Designing an antibody against a bacterial YlxP-like protein

A bulky tryptophan sits beside a run of alternating acidic and hydrophobic residues on a strand of the target, a bacterial YlxP-like protein. The binder is an antibody Fv. All structures and binding outcomes here come from computation, not measurement.

Target sequence: MILAQAIIHLELPEVHTLKGRRSVINSLKDRLKAFNISVLDISGSYAKEADIALAWLAHDARQSAQIRQSVERVLERHFGEYLWDLEFEEL

Starting design: VH: EVQLVQSGAEVKKPGASVKVSCKASGYTFTDRNMHWVRQAPGQGLEWIGYISPRAGRATYRRKFQGRVTMTADTSTSTVYMELSSLRSEDTAVYYCARIALLAAAFAYWGQGTLVTVSS VL: DVQVTQSPSSLSASVGDRVTITCRSSQSHQDEYGNDYLSWYLHKPGKAPQLLIYEVSNRLSGVPDRFSGSGSGTDFTLTISSLQPEDFATYYCQQFGDSQYTFGQGTKVEIK

The predicted pose of the binder on its target:
């Protein structure tokens, strides 16, 4: 059994308000709904940047890698207009 | 066990460049960003920026924008920090460091690399 | 840019003393659930910095319980309840927010 954790870092240069950032974060949360992932917004006060914490359970490292690839695919296909990065750690 | 091993001390003249390396082991290199922090003699810690080995993309503190370049070589699990147009105030111990992910804090540090800039 | 200021810049104390160091940020980086990502480090000459406390009050494994952290928003405190000989060092707070890592200027704790 694997407990995995990740952080998505987003740069949102066209976003000027916290309301606008919340809209982008809610869109990301909605697209991750189909996966068994806990999602927490940990962003600070600067509207042009977002940090989103993720956690999930997997039976093994292969399943954890598949979940991670699904997150990356969401970012690539639907958030490609933003600069994004992903950090990942298994426990 | 996470280990960060840095290149040796450097002596440089003003106006030159220095390139410090940090070889990582004990984790998947492309999964985690690598940060650089320095401490000049008699001064506090100063965050310089980080590189994502996955994206090959770096973020720099504004003070260093235009003078610092960070790169990563995934084949050797090594990050590099190059600081150009060196001044005497760039004399410092340079550390690579990695965060503990959800702590947002530097739990893993390299041994430090002394860079001395003297005329 | 966020500014992080520690108080005092230095202090002199004796073994057994209670020591309090404060850290103030120019703006809050609390997340929507009220979490603050503020850390404390111990630093001795010739050594790499050592993480003591993360997320305000969580001691890293192996850190003695005489170290405690508290605070919220823009004001944070490190307390050493009974200073030991190995605790004479420089202490840094560090705030994470907006993908930035900002250290305080440091507090040097010296033997009286």
């Amino acid at each position: 059994m694997i407990l995995a954790q990740a952080i998505i870092h987003l740069e949102l240069p066209e976003v000027h308000t916290l309301k606008g950032r919340r809209s982008v974060i809610n869109s990301l949360k909605d697209r991750l709904k189909a996966f068994n992932i806990s999602v927490l917004d940990i962003s600070g006060s600067y509207a042009k940047e977002a940090d989103i914490a993720l956690a999930w359970l997997a039976h093994d490292a292969r399943q954890s890698a598949q979940i991670r690839q699904s997150v990356e695919r969401v970012l690539e296909r639907h958030f490609g207009e933003y600069l994004w990065d992903l950090e990942f750690e298994e426990l | 066990e996470v280990q960060l091993v840095q290149s040796g001390a450097e002596v440089k003249k003003p106006g030159a460049s220095v390139k410090v390396s940090c070889k990582a082991s004990g984790y998947t290199f492309t999964d985690r960003n690598m940060h650089w922090v320095r401490q000049a003699p008699g001064q506090g810690l100063e965050w310089i920026g980080y590189i994502s080995p996955r994206a090959g993309r770096a973020t720099y503190r504004r003070k260093f924008q235009g003078r610092v370049t960070m790169t990563a070589d995934t084949s050797t699990s090594t990050v590099y920090m190059e600081l150009s147009s060196l001044r005497s105030e760039d004399t410092a111990v340079y550390y690579c460091a990695r965060i503990a992910l959800l702590a947002a804090a530097f739990a893993y540090w390299g041994q430090g690399t002394l860079v001395t800039v003297s005329s | 840019d966020v500014q992080v200021t520690q108080s005092p810049s230095s202090l002199s104390a004796s073994v057994g003393d209670r020591v309090t160091i404060t850290c103030r940020s120019s703006q809050s980086h609390q997340d929507e659930y009220g979490n603050d990502y503020l850390s404390w480090y111990l630093h001795k000459p010739g050594k790499a910095p050592q993480l003591l406390i993360y997320e305000v009050s969580n001691r890293l494994s192996g850190v003695p319980d005489r170290f405690s952290g508290s605070g919220s928003g823009t004001d944070f405190t490190l307390t050493i309840s009974s200073l030991q000989p190995e605790d004479f060092a420089t202490y840094y707070c560090q705030q994470f927010g907006d993908s930035q890592y900002t250290f305080g200027q440091g507090t040097k704790v010296e033997i009286k």

Numbering is sequential along each chain. Binder residues are marked heavy or light; all others are the target's. Each trial mutates the working design, meaning the best so far, and is judged against it.

1. Q: What is the net effect on binding of heavy Ser52 to Gly with light Ser99 to Asp? A: A large predicted loss. The serines originally hydrogen-bond to Asp85 and Asp51, respectively. The variant cannot be placed reliably on the target. Glycine lacks the hydroxyl and aspartate could repel Asp51, so either may be responsible.

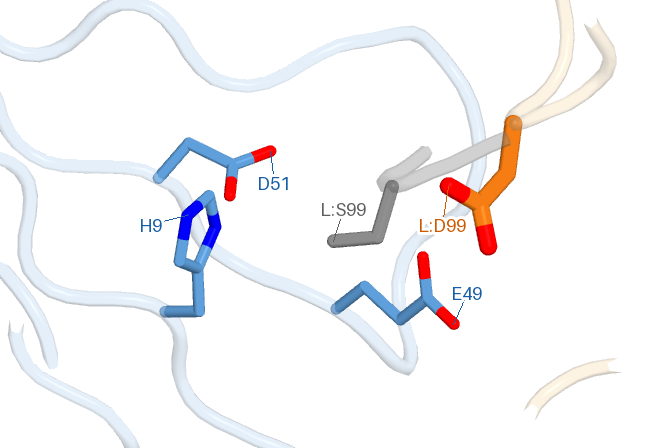
Light Ser99 to Asp near His9, Glu49 and Asp51, with the old side chain gray, the new one orange and target residues blue. The close-ups each come from a single predicted structure, whose polar contacts are dashed; the text follows the consensus of the predictions, so the two can differ.

2. Q: Heavy Asn33 to Tyr, heavy Ser52 to Lys and light Ser28 to Gly: good or bad for binding? A: Bad; predicted binding drops sharply. Heavy Asn33 normally rests against Glu87 and heavy Ser52 bonds to Asp85, while light Ser28 has no steady partner. No dependable binding arrangement emerges, perhaps because the larger side chains crowd this strand.

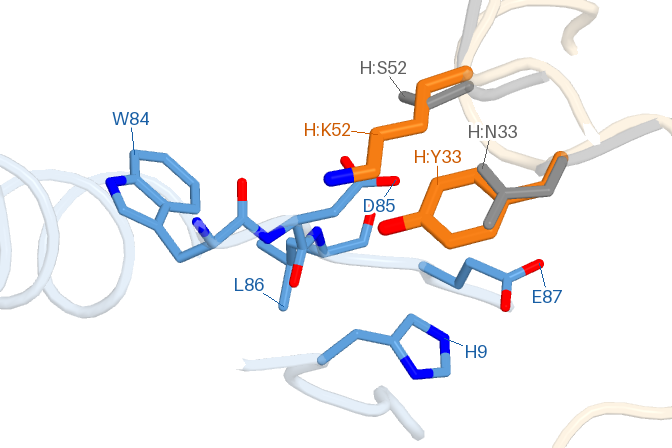
Heavy Asn33 to Tyr and Ser52 to Lys, overlaid on the earlier pose near Asp85 and Glu87.

3. Q: Up, down or flat: where does light Phe96 to Arg send binding? A: Far up, in the prediction. The phenylalanine only grazes Asp51, whereas arginine forms a salt bridge with it, apparently supplying the countercharge an aromatic ring lacks. Heavy Asn33 also gains a hydrogen bond to Glu87. This becomes the working design.

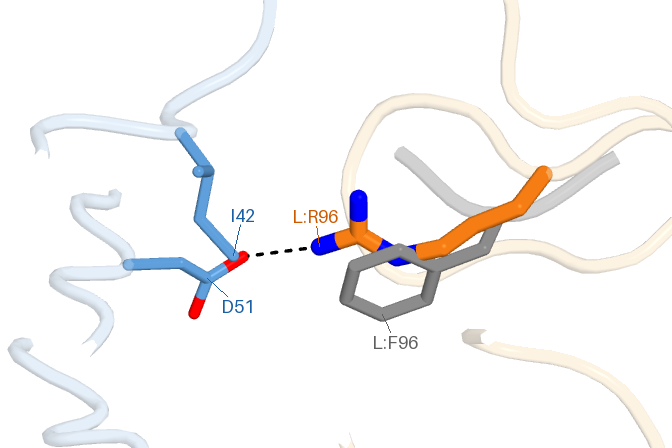
Light Phe96 to Arg beside Ile42 and Asp51.

4. Q: Does heavy Asp31 to Asn with light Arg96 to Ile make a stronger binder? A: No, it is predicted to be far weaker. The original residues form salt bridges with Arg68 and Asp51, respectively, which neutral replacements cannot do. The variant's placement is uncertain, and the two effects cannot be separated.

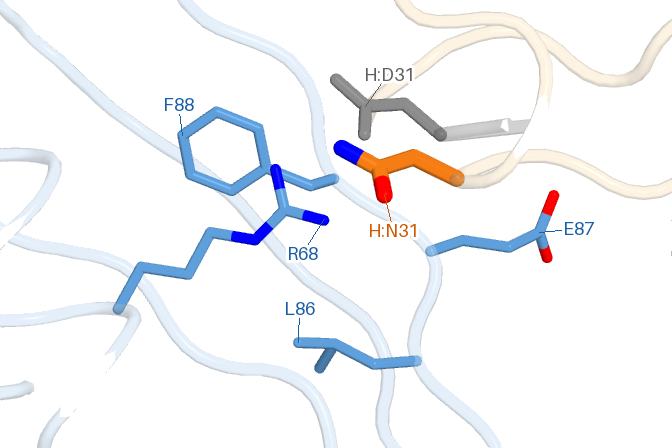
Heavy Asp31 to Asn, overlaid on the earlier pose near Arg68 and Phe88.

5. Q: Does heavy Asp31 to Arg compromise binding? A: Yes, modelled binding suffers severely. The aspartate pairs with Arg68, lies against Phe88 and shares a backbone hydrogen bond with it. The variant yields no trustworthy structure of the complex, but a longer, positive side chain probably turns attraction to Arg68 into repulsion.

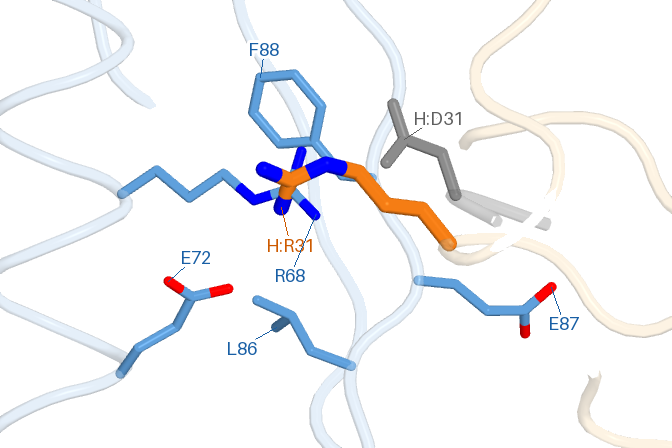
Heavy Asp31 to Arg, overlaid on the earlier pose near Arg68, Glu72 and Phe88.

6. Q: Does heavy Arg54 to Ser leave binding better or worse? A: Worse, as computed. In the working design, this arginine lies against Trp84 and forms a salt bridge with Asp85; serine merely brushes Leu86. Hydrogen bonds from heavy Asn33 to Glu87 and heavy Ser52 to Asp85 also disappear, despite new light-chain contacts. Reach and positive charge seem useful here.

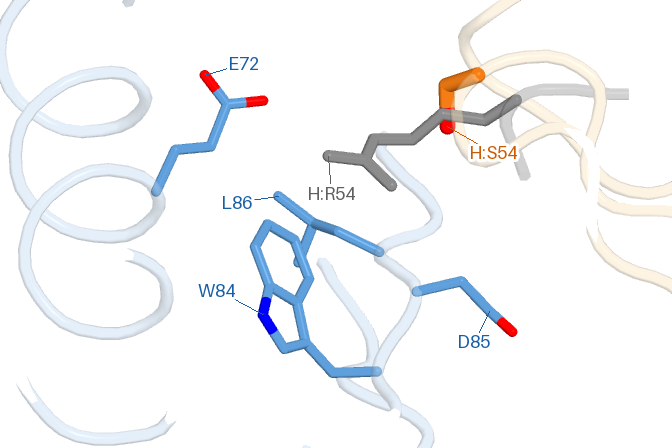
Heavy Arg54 to Ser with Glu72, Trp84, Asp85 and Leu86.

7. Q: What is the net effect of heavy Ala100 to Asp, light Val56 to Ala and light Ser99 to Gly? A: A loss in predicted binding. Heavy position 100, previously without a steady contact, now puts negative charge near Glu89. Light position 99 trades a side-chain hydrogen bond to Glu49 for a backbone one, and light position 56 stays out of contact. Repulsion and the missing hydroxyl are both plausible causes.

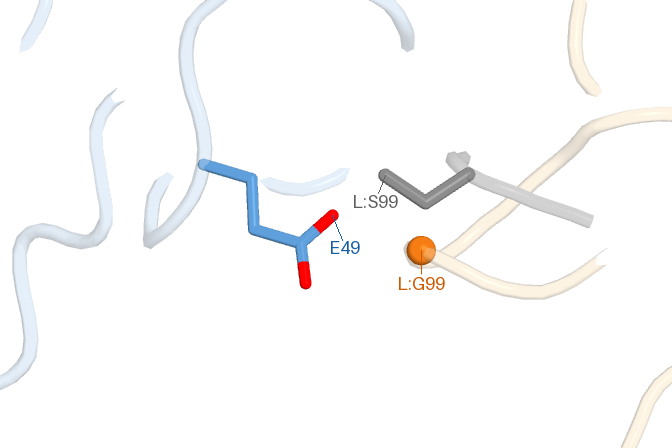
Light Ser99 to Gly beside Glu49.

8. Q: Light Gln30 to Glu: good or bad for binding? A: Neither; predicted binding holds about steady. Neither side chain engages the target consistently, which probably explains why the added charge is tolerated. The working design keeps glutamine.

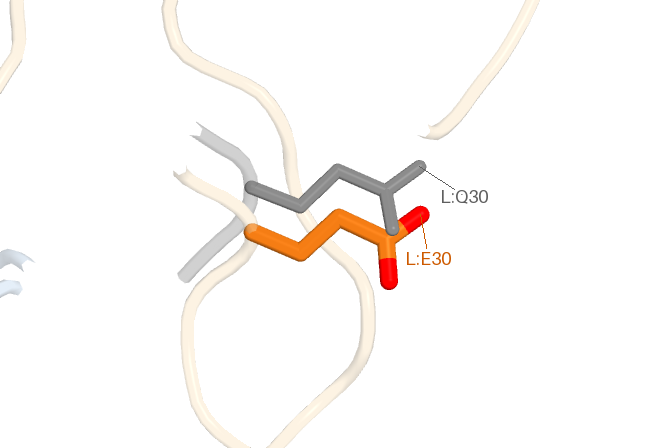
Light Gln30 to Glu, with no target residue near enough to draw.

9. Q: Up, down or flat: how does heavy Arg57 to Asp with heavy Leu101 to Met affect binding? A: Far down, by prediction. The arginine hydrogen-bonds to Trp84's backbone, and the leucine nestles among Gln5, Ala6, Ile7, Glu87, Phe88 and Glu89. The variant finds no convincing placement. Aspartate may be repelled by this acidic surface, or flexible methionine may fit less well than branched leucine.

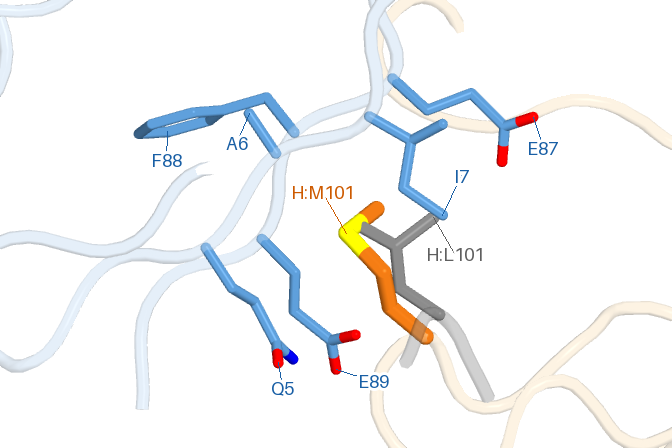
Heavy Leu101 to Met among Gln5, Ala6, Ile7, Glu87, Phe88 and Glu89.

10. Q: Does heavy Ala55 to Lys with heavy Ala104 to Arg make a stronger binder? A: Yes, it is predicted to be stronger. The lysine lies along Trp84 and Asp85, where alanine hardly reaches Asp85. The arginine replaces an unengaged alanine, forming a salt bridge with Asp51 and a hydrogen bond to Ile42's backbone. Salt bridges also appear from heavy Arg54 to Glu72 and light Glu32 to Arg22. Long, positive side chains seem to suit these acidic patches, though neither mutation is tested alone. Both enter the working design.

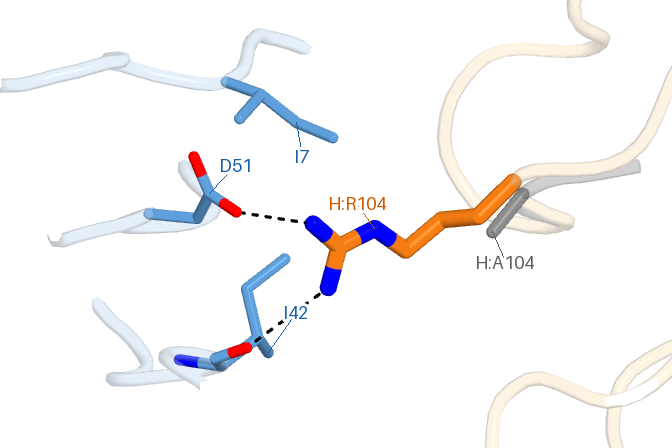
Heavy Ala104 to Arg with Ile7, Ile42 and Asp51.

11. Q: Does heavy Arg104 to His with light Glu32 to Ser compromise binding? A: Yes, computed binding weakens. Histidine, shorter and mostly neutral, loses the bonds to Asp51 and Ile42 and only skims Ile7 and Ile42. Serine gives up the Arg22 salt bridge but also removes a negative charge near Asp41. The histidine looks more costly, though that is an inference.

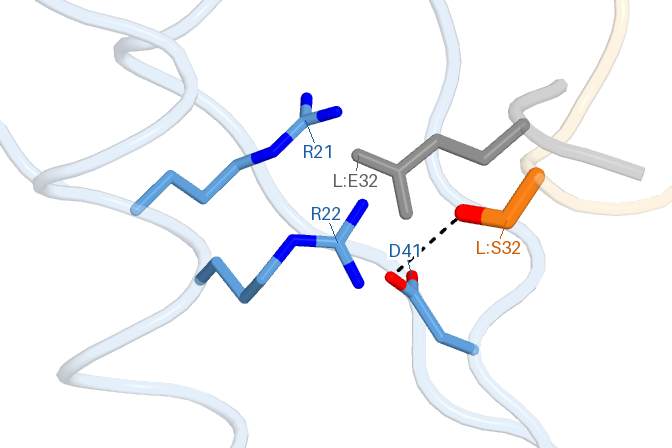
Light Glu32 to Ser with Arg21, Arg22 and Asp41.

12. Q: Is binding better or worse with heavy Arg54 to Glu, heavy Arg104 to His and light Glu32 to Asp? A: Much worse, as modelled. Heavy position 54 loses salt bridges to Glu72 and Asp85 and now faces Glu72 with a like charge. Histidine again forfeits the Asp51 bridge, while light Asp32 loses Arg22 yet stays near Asp41. New salt bridges from heavy Arg57 to Glu11 and Asp85 evidently fail to compensate.

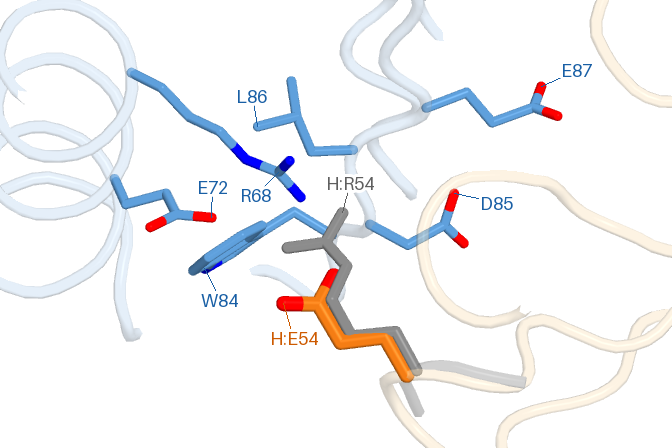
Heavy Arg54 to Glu near Arg68, Glu72, Asp85 and Leu86.

13. Q: What is the net effect of light Tyr33 to Asp with light Ser99 to Gly? A: A net loss in expected binding. Light position 33 makes only glancing contact either way, but now brings an acid toward Asp41. Glycine keeps the backbone hydrogen bond to Glu49 and loses the side-chain one, while neighboring light Asp98 loses its bond to Tyr46's backbone. Either mutation could contribute.

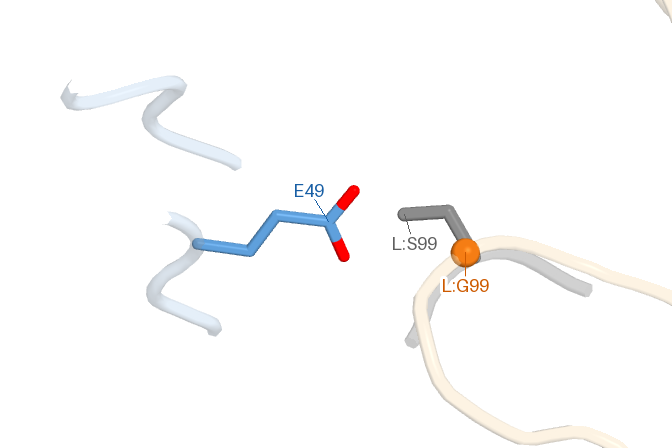
Light Ser99 to Gly next to Glu49.

14. Q: Heavy Asp31 to Ile and heavy Arg98 to His: good or bad for binding? A: Bad; predicted affinity falls steeply. Isoleucine preserves the packing and backbone bond with Phe88 but cannot pair with Arg68, and histidine loses the salt bridge to Glu89. One or both charge pairs probably matter greatly.

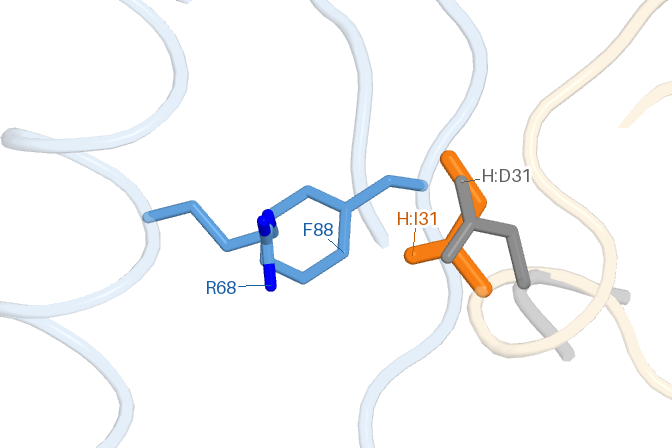
Heavy Asp31 to Ile beside Arg68 and Phe88.

15. Q: Up, down or flat: how does binding respond to heavy Ile99 to Lys, light Glu32 to Ser and light Tyr101 to Leu? A: Up, in the prediction. Serine again sheds both the Arg22 bridge and the like charge near Asp41. The other two positions have no steady target contact before or after. Elsewhere, heavy Asn33 gains a hydrogen bond to Asp85, heavy Lys55 bonds to Trp84's backbone, and heavy Arg57 pairs with Glu11. The contacts do not reveal which mutation is responsible. All three are carried forward.

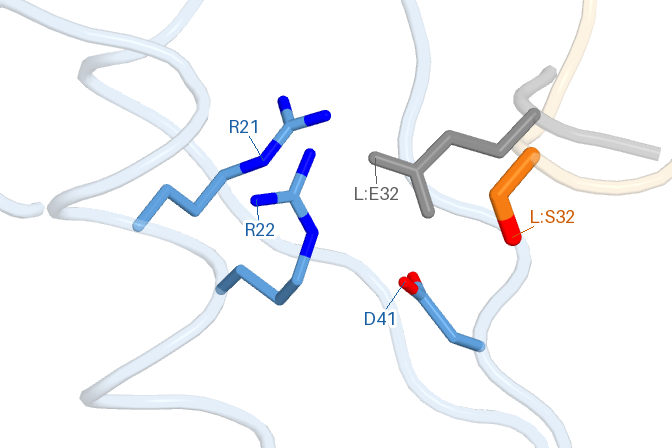
Light Glu32 to Ser near Arg21, Arg22 and Asp41.

The best design overall combines heavy Ala55 to Lys, Ile99 to Lys and Ala104 to Arg with light Glu32 to Ser, Phe96 to Arg and Tyr101 to Leu. It is predicted to bind far better than the start, with a confidently modelled interface.

Final design: VH: EVQLVQSGAEVKKPGASVKVSCKASGYTFTDRNMHWVRQAPGQGLEWIGYISPRKGRATYRRKFQGRVTMTADTSTSTVYMELSSLRSEDTAVYYCARKALLARAFAYWGQGTLVTVSS VL: DVQVTQSPSSLSASVGDRVTITCRSSQSHQDSYGNDYLSWYLHKPGKAPQLLIYEVSNRLSGVPDRFSGSGSGTDFTLTISSLQPEDFATYYCQQRGDSQLTFGQGTKVEIK

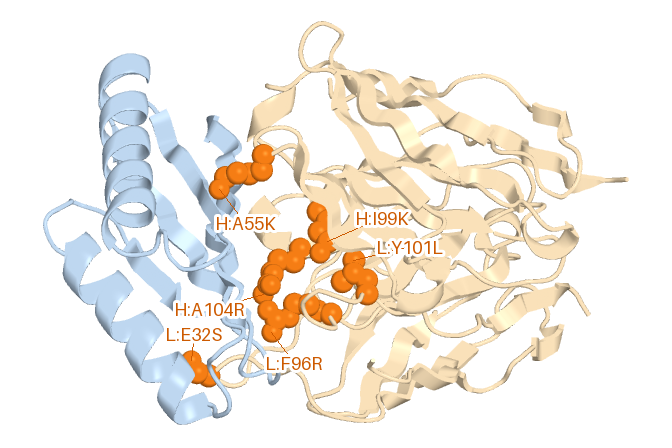
The final complex, with the target pale blue, the binder pale orange and side chains that differ from the start as orange spheres.

The predictions favor long, positive side chains facing this target's acids. The clearest cases are light Arg96 at Asp51 and heavy Arg54 near Glu72 and Asp85, although the latter's partners shift and it has no salt bridge in the final model. Combined mutations also support heavy Arg104 at Asp51, heavy Arg98 at Glu89, and heavy Lys55 and Arg57 near Trp84. The exception is heavy position 31, where aspartate is favored opposite Arg68.

Around these charges, the best design keeps hydrophobic heavy Leu101 against Ile7 and Phe88, and small hydrogen-bonding residues at heavy Asn33, heavy Ser52 and light Ser99, though none is tested alone. The predictions disfavor variants that add acids near the target's own, put bulky side chains beside Asp85 and Glu87, or replace contacting serines with glycine and bridging arginines with histidine.